Student: The target is an HPr family phosphocarrier protein from an unclassified Quinella: MKFAYKSKHHHRAAQLDTEPHTAHHAHEVSFIMVAKGVIGFRESAHIVKVAEKTGCSISIASGKKFGTDKSILSLVHLGIINGKSLVLNIKGARNEEAFREVAKIISGETDSNS

The starting binder is an antibody Fv: VH: EVQLVESGGGLIQPGGSLRLSCVVSGFDISDYIMSWIRQAPGKGLEWVSVIFGGGQTYYADSVKGRFTISRDSSQNTLYLQMNSLRAEDTAVYYCARLYDGYDAWGQGTLVTVSS VL: DIQMTQSPSPLSASVGDRVTITCQASQDILKFLNWYQQKPGKAPKLLIHDASSLQAGVPSRFSGSGSGTDFTFTISSLQPEDIATYYCQQIFSESLTFGGGTKVEIK

The two are predicted to dock like this:
Amino acid sequence: MKFAYKSKHHHRAAQLDTEPHTAHHAHEVSFIMVAKGVIGFRESAHIVKVAEKTGCSISIASGKKFGTDKSILSLVHLGIINGKSLVLNIKGARNEEAFREVAKIISGETDSNS
Amino acid sequence: EVQLVESGGGLIQPGGSLRLSCVVSGFDISDYIMSWIRQAPGKGLEWVSVIFGGGQTYYADSVKGRFTISRDSSQNTLYLQMNSLRAEDTAVYYCARLYDGYDAWGQGTLVTVSS
Amino acid sequence: DIQMTQSPSPLSASVGDRVTITCQASQDILKFLNWYQQKPGKAPKLLIHDASSLQAGVPSRFSGSGSGTDFTFTISSLQPEDIATYYCQQIFSESLTFGGGTKVEIK
């Protein structure tokens, strides 16, 4: 399914639940964030690796654009640069761990060796 | 209907300059990752350059410093400015859209660099 | 840059044969590899994206598999219209490197 940069999926800026929970059917969290750097190929590859490591599904919405860990190109295509607002959505049991890793990438703390 | 039409190819002497154009219809080029890919006669495909929706650009080492990719969103047109041309730049140059892969291509325009 | 090595090249096969082309990346690219078909005088056509996902309208005899560094493209029963050169391409890094191509011929 192609949905990355032409998706009409509207990911509302939800009220953030910053406390991860272990509910069996509610392992989904969303955050509104402001990027502190460019999210290009290197950063997108790191996000995909975090999703693989944690078993989480990770998606990012910015304006009308939508990208997921299932397509590195969908993330790169978001065109996220310093100061750009985005919505990060993470689904999975290890979403707290995934959030910590992805938040470093988005906030410009790119100490990944990818 | 998605269409990409390259133009600007031709015969040029080494050291010369040439600007390729790719007029796009059926989508807005500012919404997509766009690339130039070339193919020397009888040879394989070689990625040349890419421009992202946010304007960031990257180049193959073989053309870095000599070629410049750019776009004009108001004309829905992609460009490749080629300077200091060399014989090894002789190829058919394709304009392509990168989505889940290069899913839309132009017909190509031939650039021949020969003295 | 990530180097992409294809084999075999060239490849001769009979109509109805199972054809297998391999592509090896110089580093781990996860599943971010695409396959293209190019017929003489024409632009390439995307067949498979992300190692195994078929593009719409591509016949089901085409398939792809693999991850990491080793990838395989398969034509389950070669048809005369499948005579073409096939290319792999990594989409893991901005260098977007193609393999050298595999020309498939009918013997």

Where do they meet?

Tutor: On a mostly helical patch, where the target's hydrophobic F41, A45, V48, I72, L73 and V76 lie beside its polar K49, E52 and H77. I label binder residues heavy or light, numbered sequentially along each chain. All structures and outcomes here are computed predictions about the interface, not measurements.

Student: Is heavy D100T + light F32P harmful or helpful to the complex?

Tutor: Very harmful, by prediction. Light F32 in CDR-L1 rests against target V48, S71 and I72, while heavy D100 in CDR-H3 only grazes target Y5 and L73. The variant has no reliable placement. Proline may cost packing and distort the loop, but neither replacement is tested alone.

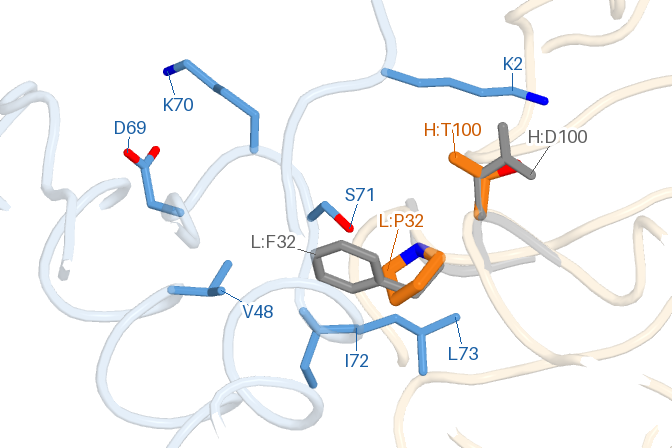
Heavy D100T + light F32P laid onto the starting pose near target V48, S71, I72 and L73, with old side chains gray, new ones orange and target residues blue. Throughout, dashed lines are the polar contacts of just the one model drawn; the text goes by what most predictions agree on, which may be fewer bonds.

Student: Does light S53N make it bind better?

Tutor: No, predicted binding stays about the same. Neither side chain at this CDR-L2 position keeps contact with the target. Heavy Q56 picks up contacts with target I80 and I81, to no clear benefit. The start remains the incumbent, our best design so far.

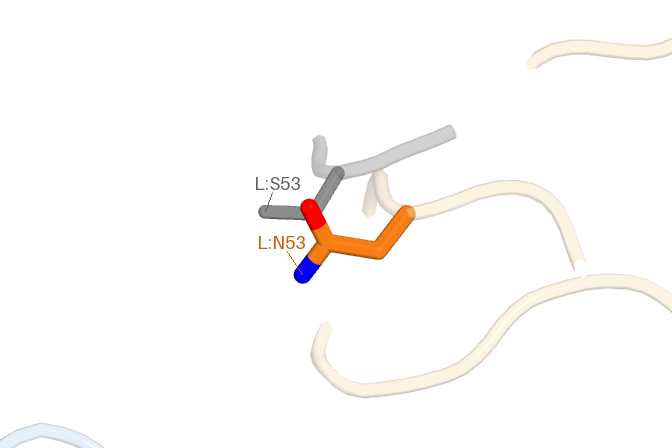
Light S53N, with no target residue near enough to draw.

Student: Could light E94M give the target a stronger partner?

Tutor: No, a far weaker one is expected. Light E94 in CDR-L3 lies against target F41, and with methionine the binding arrangement becomes uncertain. A greasy side chain might seem suited to an aromatic neighbour, so that contact doesn't explain the loss.

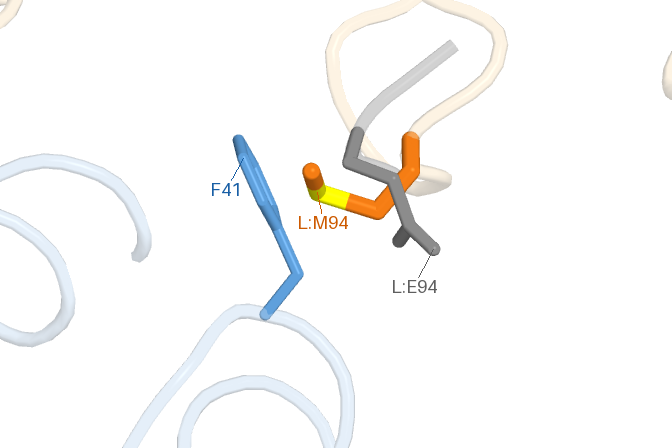
Light E94M laid onto the starting pose beside target F41.

Student: Suppose someone swaps in light Q55W. Is that an upgrade?

Tutor: No, more of a wash in the prediction. Like glutamine, the larger tryptophan finds no lasting contact from CDR-L2, which seems to sit outside the interface.

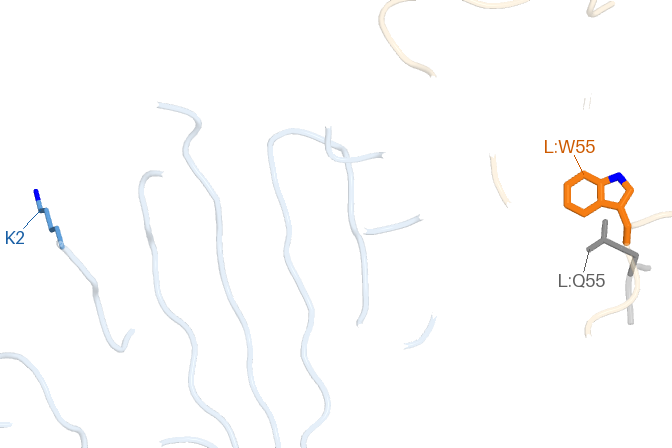
Light Q55W near target K2.

Student: Does heavy F52L gain or lose affinity?

Tutor: It gains a great deal of predicted affinity and becomes the incumbent. Leucine in CDR-H2 packs against target F41 and V76, as phenylalanine does. Around it, heavy I33 now meets target V76, heavy Q56 meets target V38, and the heavy D31 backbone hydrogen-bonds to target K65. A smaller hydrophobic side chain may let the neighbouring loops settle closer.

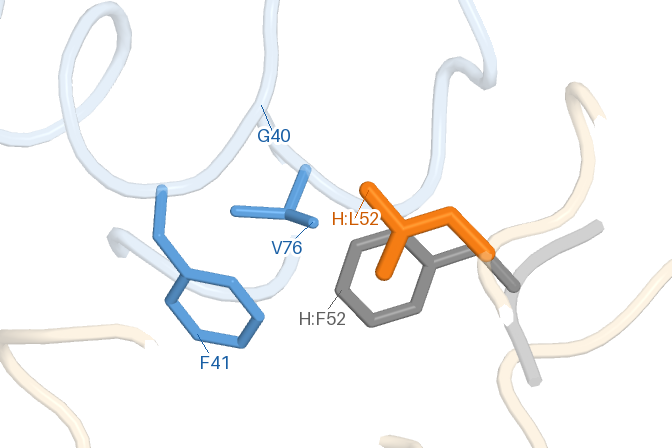
Heavy F52L with target G40, F41 and V76.

Student: Is light I91V + F92Y harmful or helpful?

Tutor: Helpful, as modelled, and both replacements carry forward. In CDR-L3, valine keeps target L73 but gives up target I72. Tyrosine retains the ring's packing on target A45 and I72, and hydrogen-bonds to target K49 where phenylalanine only rests against it. A hydroxyl plausibly suits this polar rim, though the credit belongs to the pair.

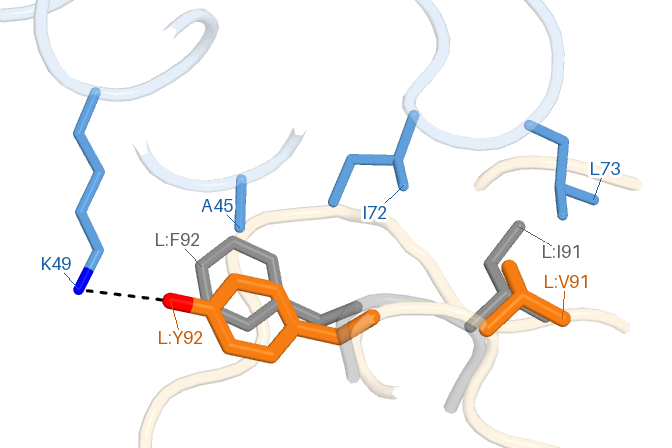
Light I91V + F92Y with target A45, K49, I72 and L73.

Student: Does light Y92D improve binding?

Tutor: No, it is predicted to bind far worse. Aspartate only brushes target A45 and I72 and loses the hydrogen bond to target K49. Light K31 also loses its bond to the target K70 backbone. A negative charge near lysine apparently cannot replace reach and hydrophobic surface.

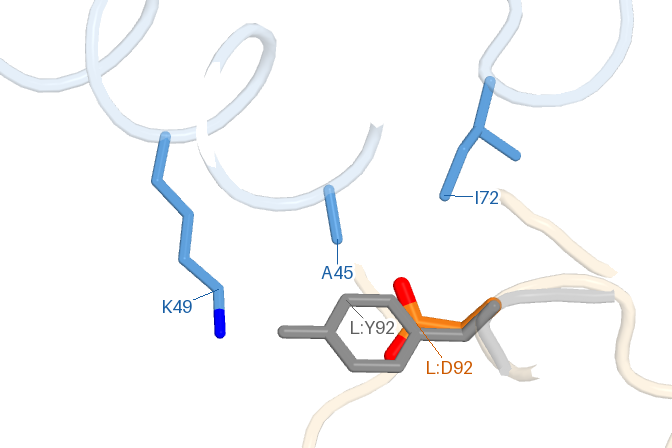
Light Y92D with target A45, K49 and I72.

Student: Would heavy L98F make a stronger partner than the incumbent?

Tutor: No, a much weaker one, by computation. Heavy L98 in CDR-H3 sits against target L73, and the variant finds no trustworthy fit. The rigid ring may be too bulky there.

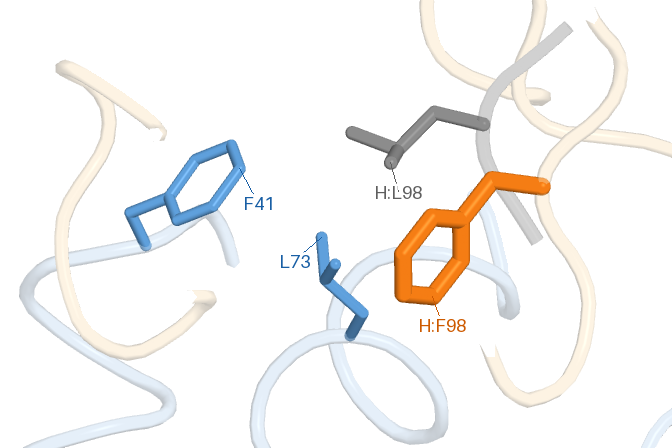
Heavy L98F with target F41 and L73.

Student: Would swapping in light E94P be an upgrade?

Tutor: No, a predicted downgrade. Proline still touches target F41, but light Y92 loses its hydrogen bond to target K49. Constraining the backbone may shift CDR-L3.

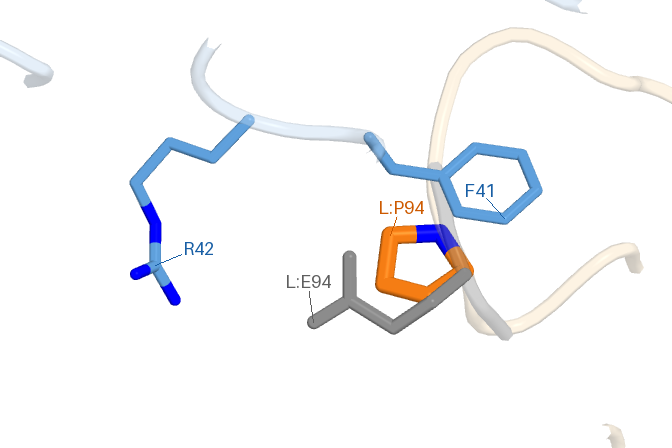
Light E94P with target F41 and R42.

Student: Does the light L96H variant gain or lose affinity?

Tutor: It loses heavily in modelled affinity. Histidine keeps this CDR-L3 position against target F41, but the interface rearranges. New contacts include a salt bridge from light D28 to target K49, while the hydrogen bonds to target K49 and K65 go, as does heavy Y32's packing on target H77. A polar ring probably suits this hydrophobic spot poorly.

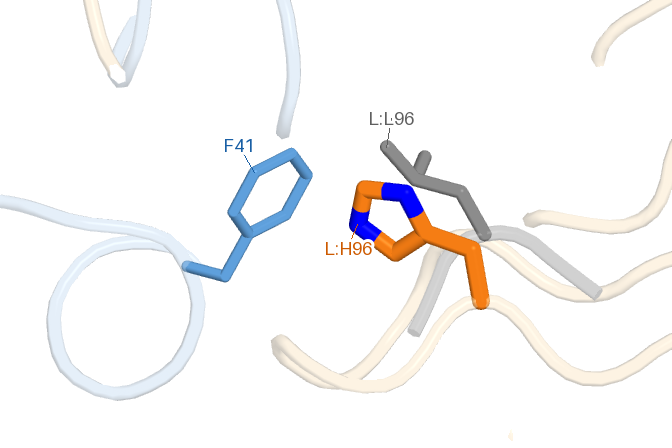
Light L96H with target F41.

Student: Does heavy Q56G + light V91A harm or help the complex?

Tutor: The prediction is that it harms. Glycine removes the CDR-H2 contact with target V38, and alanine still reaches target L73 but has less surface to offer. Light L30 gains packing on target V48 without making up the difference. Either truncation could be responsible.

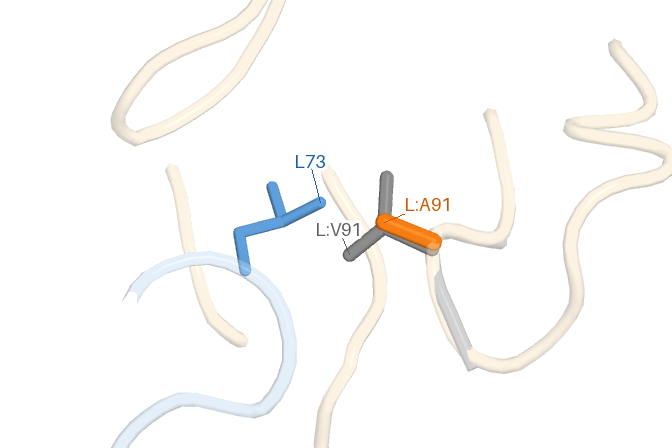
Light V91A with target L73.

Student: Does light L30Y + Y92L bind better?

Tutor: No, computed binding is about level. Tyrosine in CDR-L1 keeps target E52 and adds target V48. Leucine at light 92 holds only target A45, giving up target I72 and the bond to target K49, and light D28 comes near the like-charged target E52. Gains and losses may cancel, and the incumbent stays.

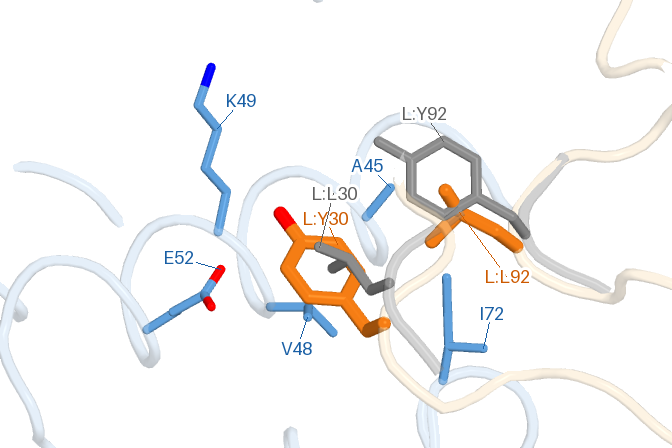
Light L30Y + Y92L with target A45, V48, K49, E52 and I72.

Student: Is heavy D100E + light F32M a stronger partner?

Tutor: No, an equivalent one is predicted. Glutamate keeps the negative charge and the glancing contact with target L73. Methionine covers target S71 and I72 but not target V48 or K70. Light L30 picks up target V48, while light K31 loses its bond to the target K70 backbone. In this pairing, a ring at light 32 seems dispensable.

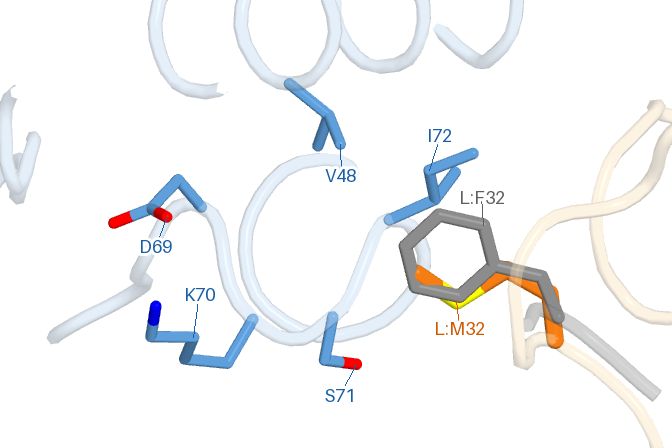
Light F32M with target V48, K70, S71 and I72.

Student: Suppose light S93M goes in. An upgrade?

Tutor: No, a large predicted downgrade. Serine skims target F41, and methionine merely skims target F41 and R42. Light Y92's hydrogen bond to target K49 disappears, although light D28 forms a salt bridge with that lysine. The extra bulk may displace CDR-L3.

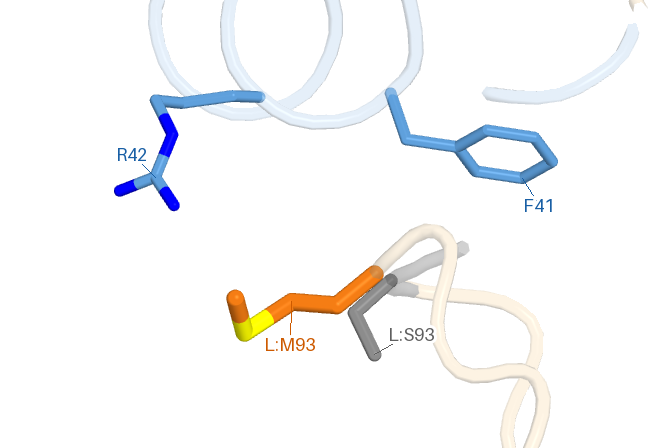
Light S93M with target F41 and R42.

Student: Does heavy D100K gain or lose affinity against the incumbent?

Tutor: It gains predicted affinity and takes over as incumbent. Lysine, like aspartate, hardly touches target L73, so the contacts don't explain it. Reversing the charge might alter longer-range electrostatics or the loop's shape.

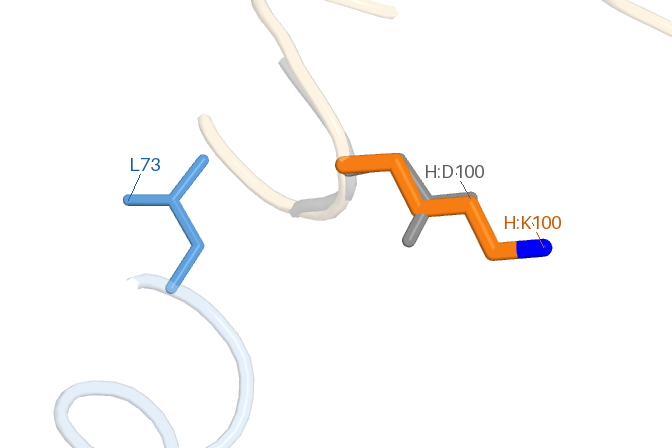
Heavy D100K with target L73.

Student: Is light L30M harmful or helpful?

Tutor: Neither; it is modelled as roughly neutral and isn't kept. The side chain trades target E52 for target V48 and K49, while light F32 loses touch with target K70. This rim position seems to allow several arrangements.

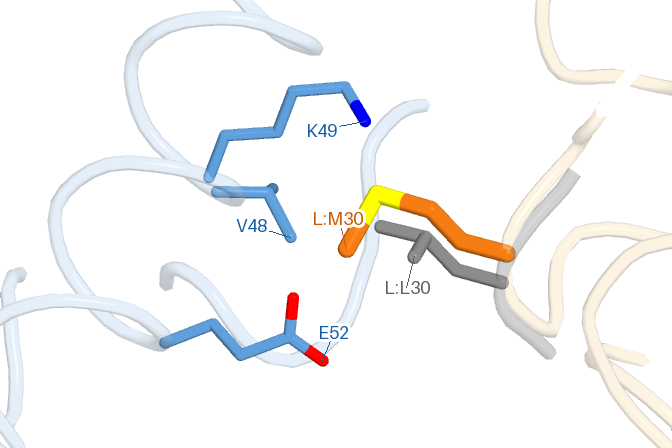
Light L30M with target V48, K49 and E52.

Student: Which design is best overall?

Tutor: The one with heavy F52L + D100K and light I91V + F92Y, predicted to bind far better than the start, with a confidently modelled interface: VH: EVQLVESGGGLIQPGGSLRLSCVVSGFDISDYIMSWIRQAPGKGLEWVSVILGGGQTYYADSVKGRFTISRDSSQNTLYLQMNSLRAEDTAVYYCARLYKGYDAWGQGTLVTVSS VL: DIQMTQSPSPLSASVGDRVTITCQASQDILKFLNWYQQKPGKAPKLLIHDASSLQAGVPSRFSGSGSGTDFTFTISSLQPEDIATYYCQQVYSESLTFGGGTKVEIK

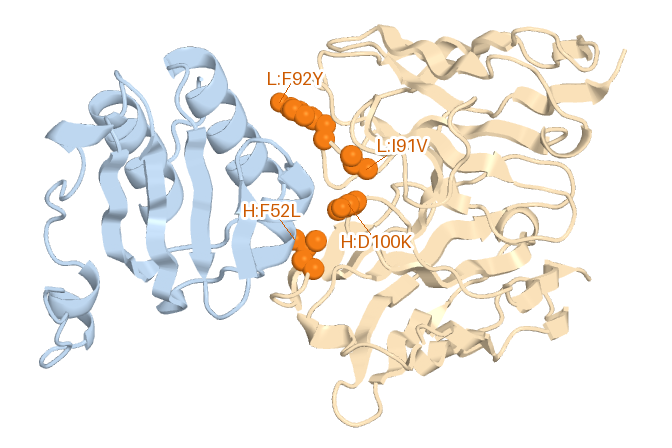
The final complex, with the target pale blue, the binder pale orange and side chains that differ from the start as orange spheres.

Student: So what does this target want from a binder?

Tutor: The predictions favor moderately sized aliphatic side chains on its hydrophobic centre: heavy L52 on target F41 and V76, heavy L98 and light V91 on target L73, and light L96 on target F41. Beside these, they favor hydrophobic cover of target I72 from light 32, and light Y92 packing on target A45 and I72 while bonding to target K49, though leucine there breaks even alongside light L30Y. Lysine is preferred to aspartate at heavy 100, for unclear reasons.

They argue for keeping light S93 and E94, and against phenylalanine at heavy 52 or 98, aspartate at light 92 and histidine at light 96. Fitting the hydrophobic patch while preserving the shape of CDR-L3 appears to matter more than adding bulk.